# Mutations in a nanobody against a cupin domain protein

The target was a cupin type-2 domain-containing protein from Candidatus Jettenia.

Target sequence: MGKINVKEQIEFSKEKYVSKILFDSDKARVVLFCLEKGQEVPLHTVKPQVIMLVISGKGSFTVGDKIYKVKPDSVAICESMEAHGMKADEQMVVLASIVPRP

Starting nanobody, numbered sequentially: QVQLVESGGGSVQAGGSLRLSCAASGYDLRNNVIGWFRQAPGKEREGVAALDYVFGITYYADSVKGRFTVSLDNAKNTVYLQMNSLKPEDTALYYCAALKGIGRRGVSASSVLYWGQGTQVTVSA

Structure prediction before any mutation:
């Protein structure tokens, strides 16, 4: 495998957040989330761990029962079956790793 | 433009099976949320099943759990609803629907971005 330039993959939609699977294997899935201001990925749970890194913008991550304000270089780690979600306060780009692949 | 085209509807006796298909264009099912709704005569549309492939999340209404299975063929950009052990109360017009997401309480029509035209399923006693 090689390199992926995240900025070249960024896309937004007025109708909903955009998600793009950038890498997908039996051991990990890497997804780019692109949110316009006010968009959100609804709160949900998954069996894998989820590691979320803010590339640009600002917003909040919900992890379990806590809400964290986030900004570029913020990293949040969600454990297996821990509820998580995100909301953009400004146009926001998030790189997420789902480990292992769901 | 987004198009969702359902197929596979028909008539079957109770206990039978059907598989519905929804071929999508302009809407990448690998990266987006897709689901199935149904509307029985005189009833409101209700969410039946949904799939968020990115997170590996499936939703099923209580009335169909264990009998219906949603699945995705990424190569064909097509979602399926396998319906087993069909009952007369499953009789409805079934719609494929593009969704904003799957919430903790499942799916509602208010979260639908695009609707298919529907395919009729009729289950006789």
């Amino acid at each position: 495998m090689g390199k992926i330039n995240v900025k070249e993959q960024i896309e937004f939609s007025k109708e909903k957040y955009v998600s793009k699977i950038l890498f997908d294997s039996d051991k990990a899935r890497v997804v780019l989330f692109c949110l316009e201001k006010g968009q959100e990925v609804p709160l949900h749970t998954v069996k894998p761990q989820v590691i979320m890194l803010v590339i640009s913008g600002k917003g909040s991550f919900t992890v379990g029962d806590k809400i964290y304000k986030v900004k570029p270089d913020s990293v949040a780690i969600c454990e297996s079956m821990e509820a998580h979600g995100m909301k953009a306060d400004e146009q926001m780009v998030v790189l997420a790793s789902i480990v292992p692949r769901p | 433009q987004v198009q969702l085209v359902e197929s596979g509807g028909g008539s079957v006796q109770a206990g039978g099976s059907l598989r519905l298909s929804c071929a999508a264009s302009g809407y990448d099912l690998r990266n987006n949320v897709i689901g199935w709704f149904r509307q029985a005569p005189g009833k409101e549309r209700e969410g039946v099943a949904a799939l968020d492939y990115v997170f590996g999340i499936t939703y099923y209404a209580d009335s169909v759990k264990g009998r219906f299975t949603v699945s995705l063929d990424n190569a064909k950009n097509t979602v399926y609803l396998q319906m087993n052990s069909l009952k007369p109360e499953d009789t409805a017009l079934y719609y494929c629907a593009a969704l904003k997401g799957i919430g903790r309480r499942g799916v509602s029509a208010s979260s639908v971005l695009y609707w298919g035209q529907g395919t009729q399923v009729t289950v006789s006693a």

All structures and binding effects described here are computed predictions that only experiments could confirm.

## Asp52Phe and Gly56Phe

With phenylalanine in place of both Asp52 and Gly56 in the nanobody's CDR2, the modelled interface deteriorated sharply. Position 52 still only grazed target Tyr17, while Phe56 reached target Arg29, Pro48, Ile98 and Pro100. However, binder Arg30 lost its salt bridge to target Asp24, and binder Phe55 left target Val41. The added bulk may have disturbed the seating of the loops. The starting design remained the incumbent.

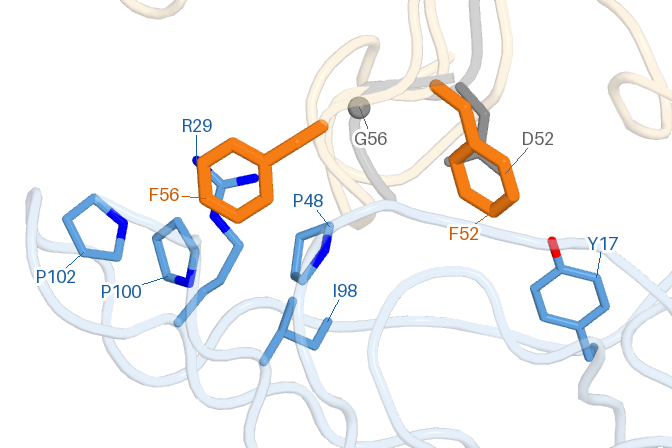
Gly56Phe and Asp52Phe near target Tyr17, Arg29 and Ile98, with old side chains gray, new ones orange and target residues blue. Only one of the repeated predictions is pictured each time, with dashes for its possible hydrogen bonds; the text counts only contacts that most of the models share.

## Phe55Leu and Arg104Leu

Leucine in place of Phe55 in CDR2 and Arg104 in CDR3 left predicted binding about level, and the incumbent stayed. Phe55 had rested against the target's Phe33, Val41, His44, Val46 and Ile98, of which the smaller leucine kept Phe33 and His44. Arg104 had lain against target Leu43. Leu104 did too, adding a backbone-to-backbone hydrogen bond there and contact with His44. A gain in one loop may have offset a loss in the other.

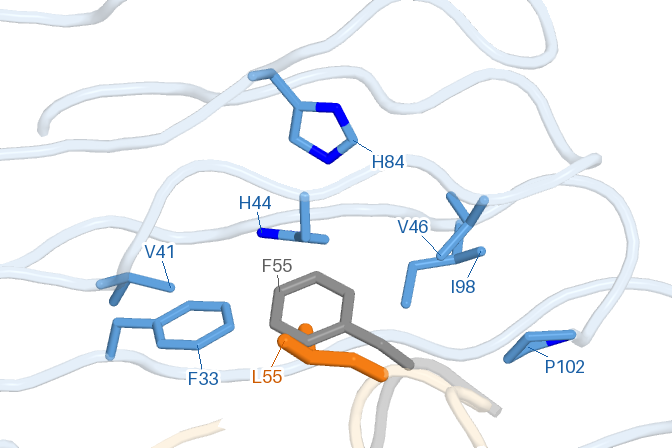
Phe55Leu among target Phe33, Val41, His44, Val46 and Ile98.

## Phe55Leu and Leu99Asp

A mutant with leucine in place of Phe55 and aspartate in place of Leu99 in CDR3 was expected to be a much weaker binder, and was discarded. Leu55 made the same reduced contacts as before, and position 99 stayed at the fringe of target Lys16. In CDR1, binder Asn31 lost its packing on target Ser19 and Lys20 and its hydrogen bond to the Ile21 backbone. Replacing a hydrophobic residue with a charged one may have unsettled CDR3, although the mutation was not tested alone.

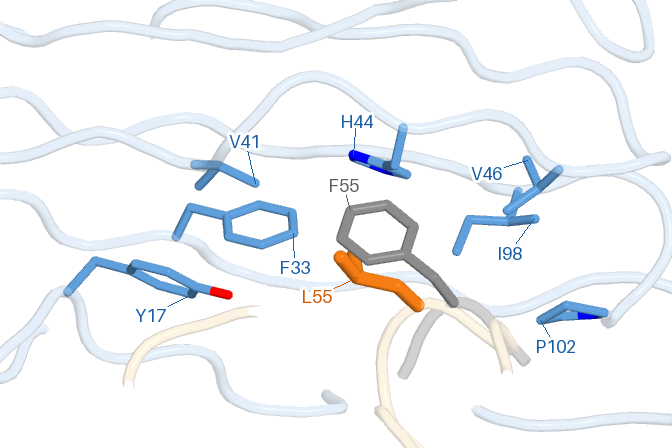
Phe55Leu beside target Phe33, Val41 and His44.

## Asn31Gln and Val54Ile

Glutamine in place of Asn31 and isoleucine in place of Val54 made little difference in silico. Gln31 retained the hydrogen bond to the backbone of target Ile21 and gained packing there, but lost the backbone hydrogen bond to Ser19. In CDR2, Ile54 kept valine's contacts with target Ile21, Arg29 and Val31 and extended to Ser19 and Phe33. Both longer side chains were accommodated without net benefit, so the incumbent stood.

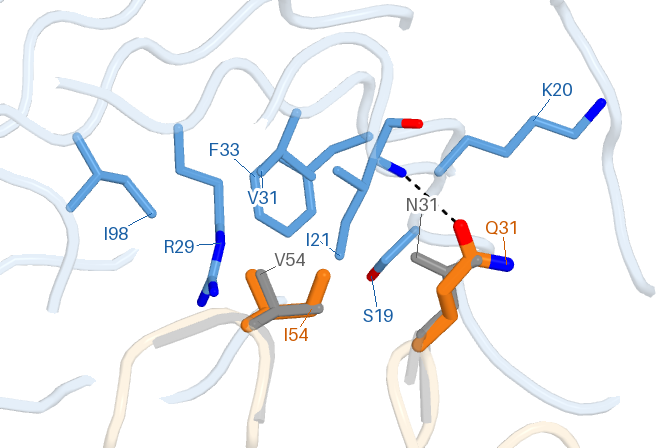
Val54Ile and Asn31Gln near target Ser19, Ile21, Val31 and Phe33.

## Ile102Val and Arg104Leu

The modelled interface improved with valine in place of Ile102 and leucine in place of Arg104, both in CDR3. Position 102 remained peripheral, brushing target Pro42 and now His44. Leu104 again packed against target Leu43 and His44 and formed the backbone hydrogen bond to Leu43 that arginine had lacked. A compact nonpolar side chain plausibly let the two backbones meet, though valine may also have contributed. This mutant became the incumbent.

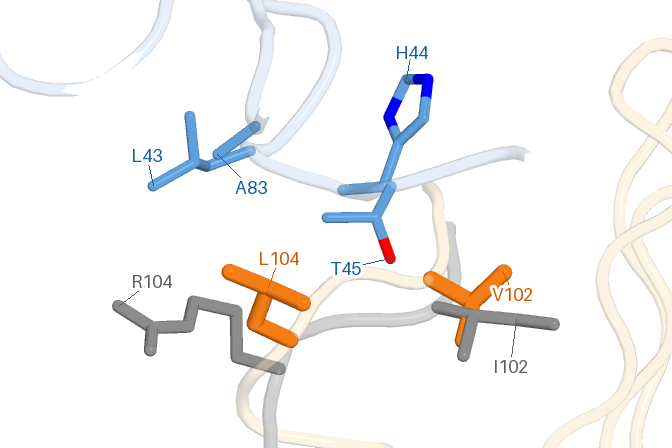
Arg104Leu and Ile102Val beside target Leu43 and His44.

## Asn32Glu and Val33Phe

With glutamate in place of Asn32 and phenylalanine in place of Val33 in CDR1, the mutant underperformed badly in silico and was dropped. The hydrogen bond from position 32 to target Lys16 became a salt bridge, and Phe33 packed against target Lys16 and Tyr17, where valine had scarcely reached Tyr17. Yet binder Arg30 lost target Ile21 and Asp24, and binder Phe55 lost target Val41. Attractive local chemistry apparently came at the expense of the wider fit.

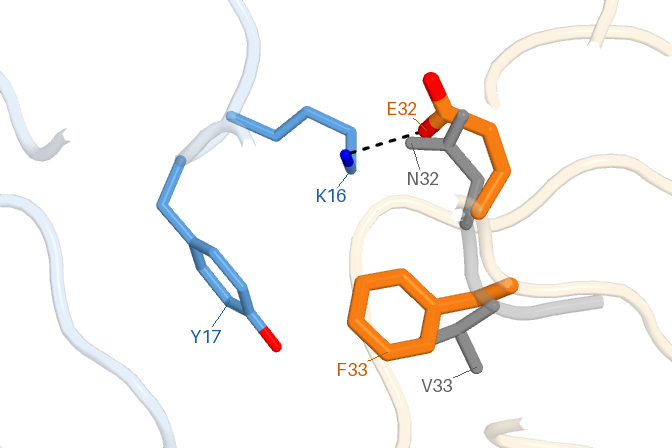
Val33Phe and Asn32Glu beside target Lys16 and Tyr17.

## Ile57Tyr and Val107Ile

Tyrosine in place of Ile57 in CDR2, with isoleucine in place of Val107 in CDR3, gave what was expected to be a stronger binder. Tyr57 covered target His44 and Val46, as isoleucine had, and position 107 made no persistent target contact in either form. Binder Val54 gained target Phe33, while binder Phe55 gave up target Val46. A broad aromatic ring may suit this histidine-containing loop, but the contacts did not clearly explain the gain. Both mutations passed into the new incumbent.

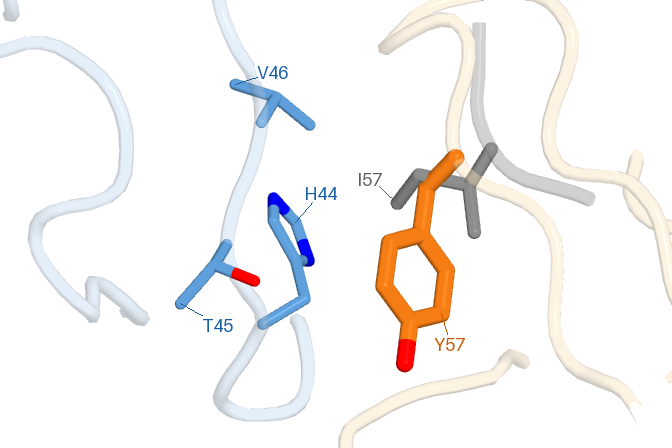
Ile57Tyr against target His44 and Val46.

## Phe55Trp and Tyr114Ile

Predicted binding hardly moved with tryptophan in place of Phe55 and isoleucine in place of Tyr114 in CDR3. The larger ring kept phenylalanine's partners and also reached target Val50, His84 and Met86. Ile114 could not replace tyrosine's hydrogen bond to target Glu15, and binder Tyr57 slipped off target Val46. The pocket had room for tryptophan, but any benefit may have been cancelled by these losses. The incumbent was retained.

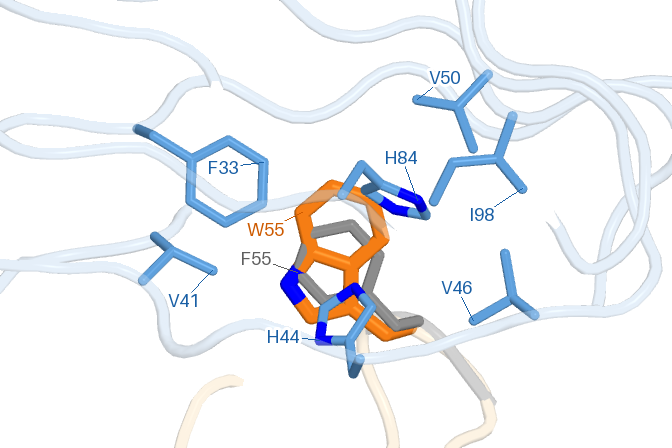
Phe55Trp among target Phe33, His44, Val50 and His84.

## Asn31Met and Tyr57Ile

The mutant with methionine in place of Asn31 and isoleucine in place of Tyr57 underperformed the incumbent in silico and was set aside. Met31 kept the backbone hydrogen bond to target Ser19 and lay against Lys20 and Ile21, but had no amide to bond with the Ile21 backbone. Ile57 still touched target His44 and Val46. The result was consistent with a preference for tyrosine at 57, without separating that from the change at 31.

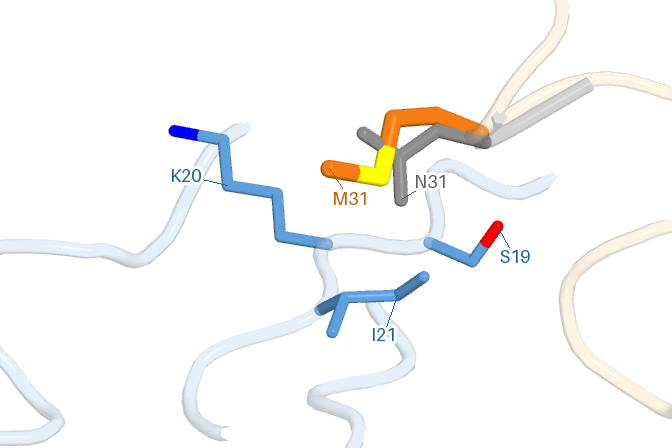
Asn31Met along target Ser19, Lys20 and Ile21.

## Arg30Val and Leu113Lys

Valine in place of Arg30 in CDR1 and lysine in place of Leu113 in CDR3 produced what was expected to be a far weaker binder. In the incumbent, which was kept, Arg30 leaned on target Ile21 and Leu113 on target Lys16. The mutant could not be placed reliably on the target, so its contacts were unknown. Repulsion between the lysines and the shorter reach of valine were both possible causes.

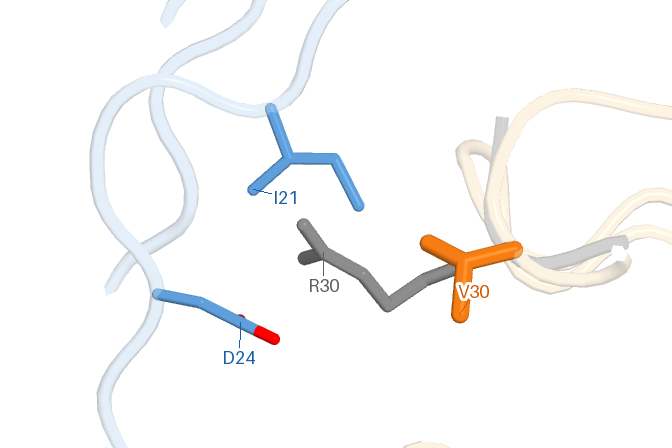
Arg30Val near target Ile21 and Asp24.

## Tyr53Phe and Tyr114Leu

Phenylalanine in place of Tyr53 in CDR2 and leucine in place of Tyr114 made the modelled interface deteriorate. Phe53 preserved the packing on target Ile21 and Arg29 and the backbone hydrogen bond to Arg29, but lost tyrosine's side-chain bond to that arginine. Leu114 no longer engaged target Glu15. Removing both hydroxyl groups probably cost useful polar interactions, and neither mutation was adopted.

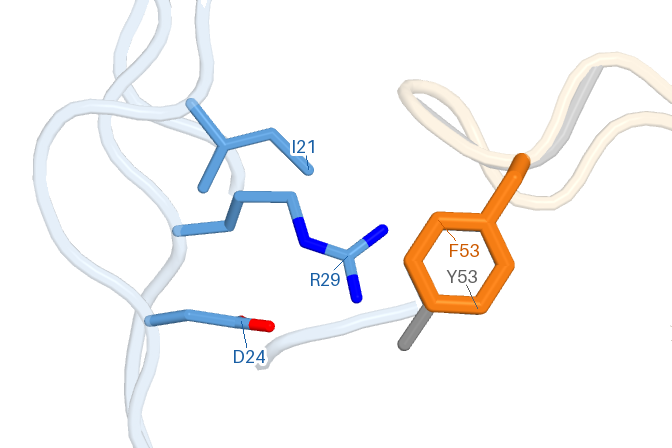
Tyr53Phe beside target Ile21 and Arg29.

## Tyr53Asn and Gly56Ala

With asparagine in place of Tyr53 and alanine in place of Gly56, the mutant was expected to be a weaker binder than the incumbent, which remained. Asn53 kept only the backbone hydrogen bond to target Arg29, giving up the ring's packing on Ile21 and Arg29. Ala56 settled against target Pro102, which glycine had just skimmed. This small gain seemingly could not replace tyrosine, though alanine might itself have strained the loop.

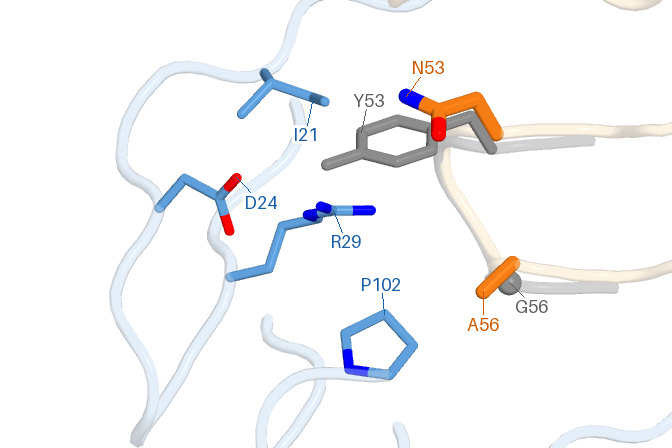
Tyr53Asn and Gly56Ala near target Ile21, Arg29 and Pro102.

## Asn31Thr and Phe55Ser

A mutant carrying threonine in place of Asn31 and serine in place of Phe55 roughly matched the incumbent in silico without displacing it. Thr31 retained only the backbone hydrogen bond to target Ser19, and Ser55 made mere glancing contacts around the pocket that phenylalanine had occupied. Binder Asn32 also lost its bond to target Lys16. The contacts did not explain this tolerance, which cautioned against treating either original side chain as essential.

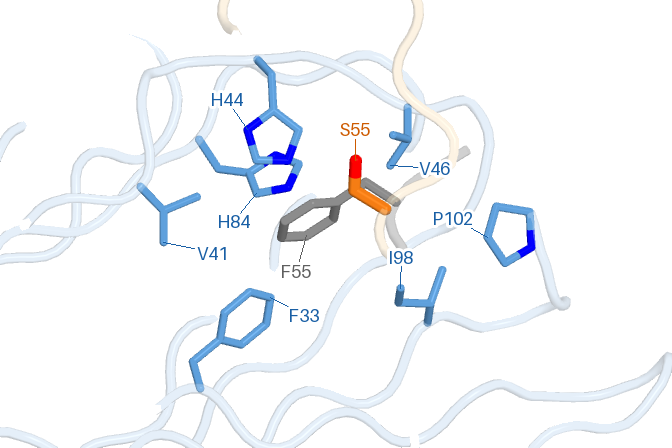
Asn31Thr's companion mutation, Phe55Ser, among target Phe33, Val41, His44 and Ile98.

## Asn31Leu and Gly101Ala

The modelled interface was about as good with leucine in place of Asn31 and alanine in place of Gly101 in CDR3, and the incumbent held. Leu31 exchanged asparagine's hydrogen bonds for purely nonpolar contact with target Lys20 and Ile21, while binder Arg30, Tyr53 and Val54 all lost their packing on Ile21. Ala101 firmed up a marginal contact with target Pro42. Packing appeared to have been redistributed with no overall gain.

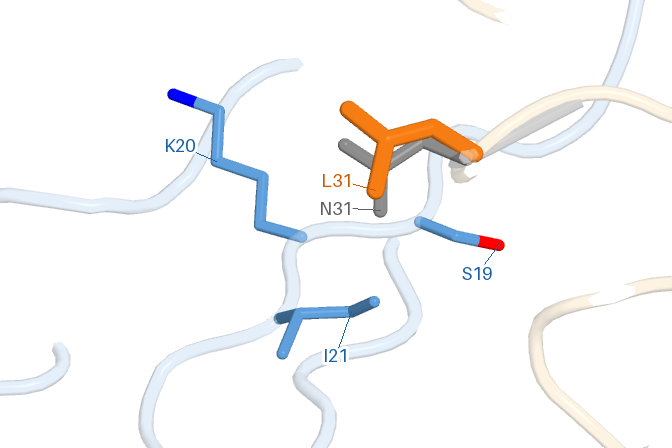
Asn31Leu along target Ser19, Lys20 and Ile21.

## Phe55Tyr and Leu113Ile

Tyrosine in place of Phe55, together with isoleucine in place of Leu113, underperformed in silico and was not kept. Tyr55 held phenylalanine's contacts and took over target Val46 from binder Tyr57. Ile113 lay against target Lys16 as leucine had. Such similar contacts offered no clear explanation, although a poorly satisfied hydroxyl in the pocket or altered branching at 113 could have been responsible.

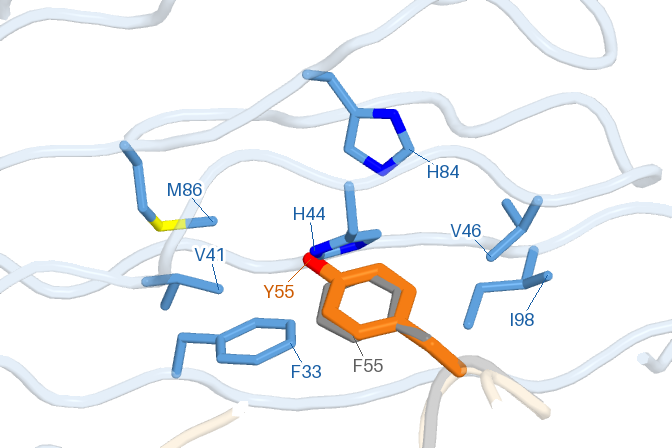
Phe55Tyr among target Phe33, His44, Val46 and Ile98.

## Tyr57Gly and Val102Ile

The modelled interface deteriorated with glycine in place of Tyr57 and isoleucine in place of Val102. Lacking a side chain, Gly57 lost target His44 and only grazed Val46, while position 102 stayed peripheral. Binder Phe55 picked up target Val46 and Val50, but binder Val54 lost target Phe33 and binder Lys100 lost target Lys16. Uncovering the target loop was a likely cost, and the incumbent was unchanged.

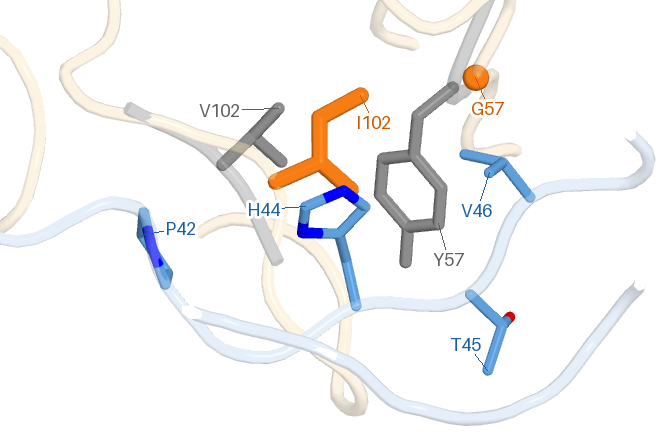
Tyr57Gly and Val102Ile near target Pro42, His44 and Val46.

## The resulting design

The best design carried tyrosine in place of Ile57, valine in place of Ile102, leucine in place of Arg104 and isoleucine in place of Val107. Its interface was confidently modelled, and it was expected to be a much stronger binder than the starting nanobody.

Final sequence: QVQLVESGGGSVQAGGSLRLSCAASGYDLRNNVIGWFRQAPGKEREGVAALDYVFGYTYYADSVKGRFTVSLDNAKNTVYLQMNSLKPEDTALYYCAALKGVGLRGISASSVLYWGQGTQVTVSA

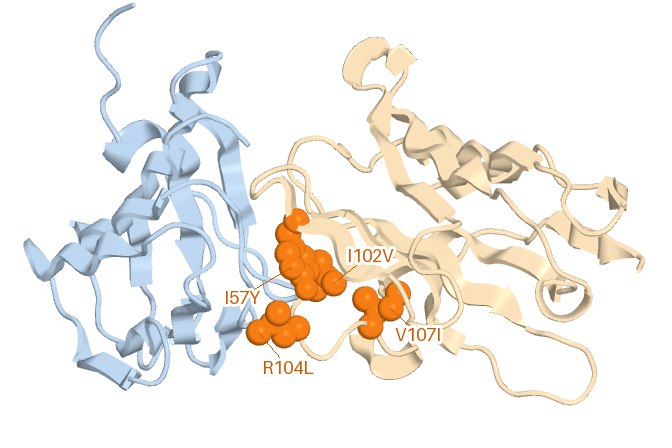
The final complex, with the target pale blue, the binder pale orange and side chains that differ from the start as orange spheres.

## What the target wanted from a binder

The predictions favored nonpolar and aromatic cover for the target loop from Leu43 to Val46, supplied by binder Leu104, with its backbone hydrogen bond, and Tyr57. On the target's strands, they favored a tyrosine at binder position 53, offering both a ring and a hydroxyl to Arg29, and an aliphatic residue at 54 against Ile21, Val31 and Phe33. Binder Phe55 occupied the neighbouring pocket and Asn31 bonded to target Ser19 and Ile21, but both positions tolerated varied replacements in some pairings.

The favored design also kept binder Arg30 against target Ile21, Asn32 and Leu113 at target Lys16, and Tyr114 bonded to target Glu15. The combinations to avoid were those that put bulky rings at 52 and 56, a ring at 33 with glutamate at 32, aspartate at 99 with leucine at 55, or lysine at 113 with valine at 30. Because mutations came in pairs, these preferences remained inferences, but new contacts generally brought no predicted benefit when established ones were lost in exchange.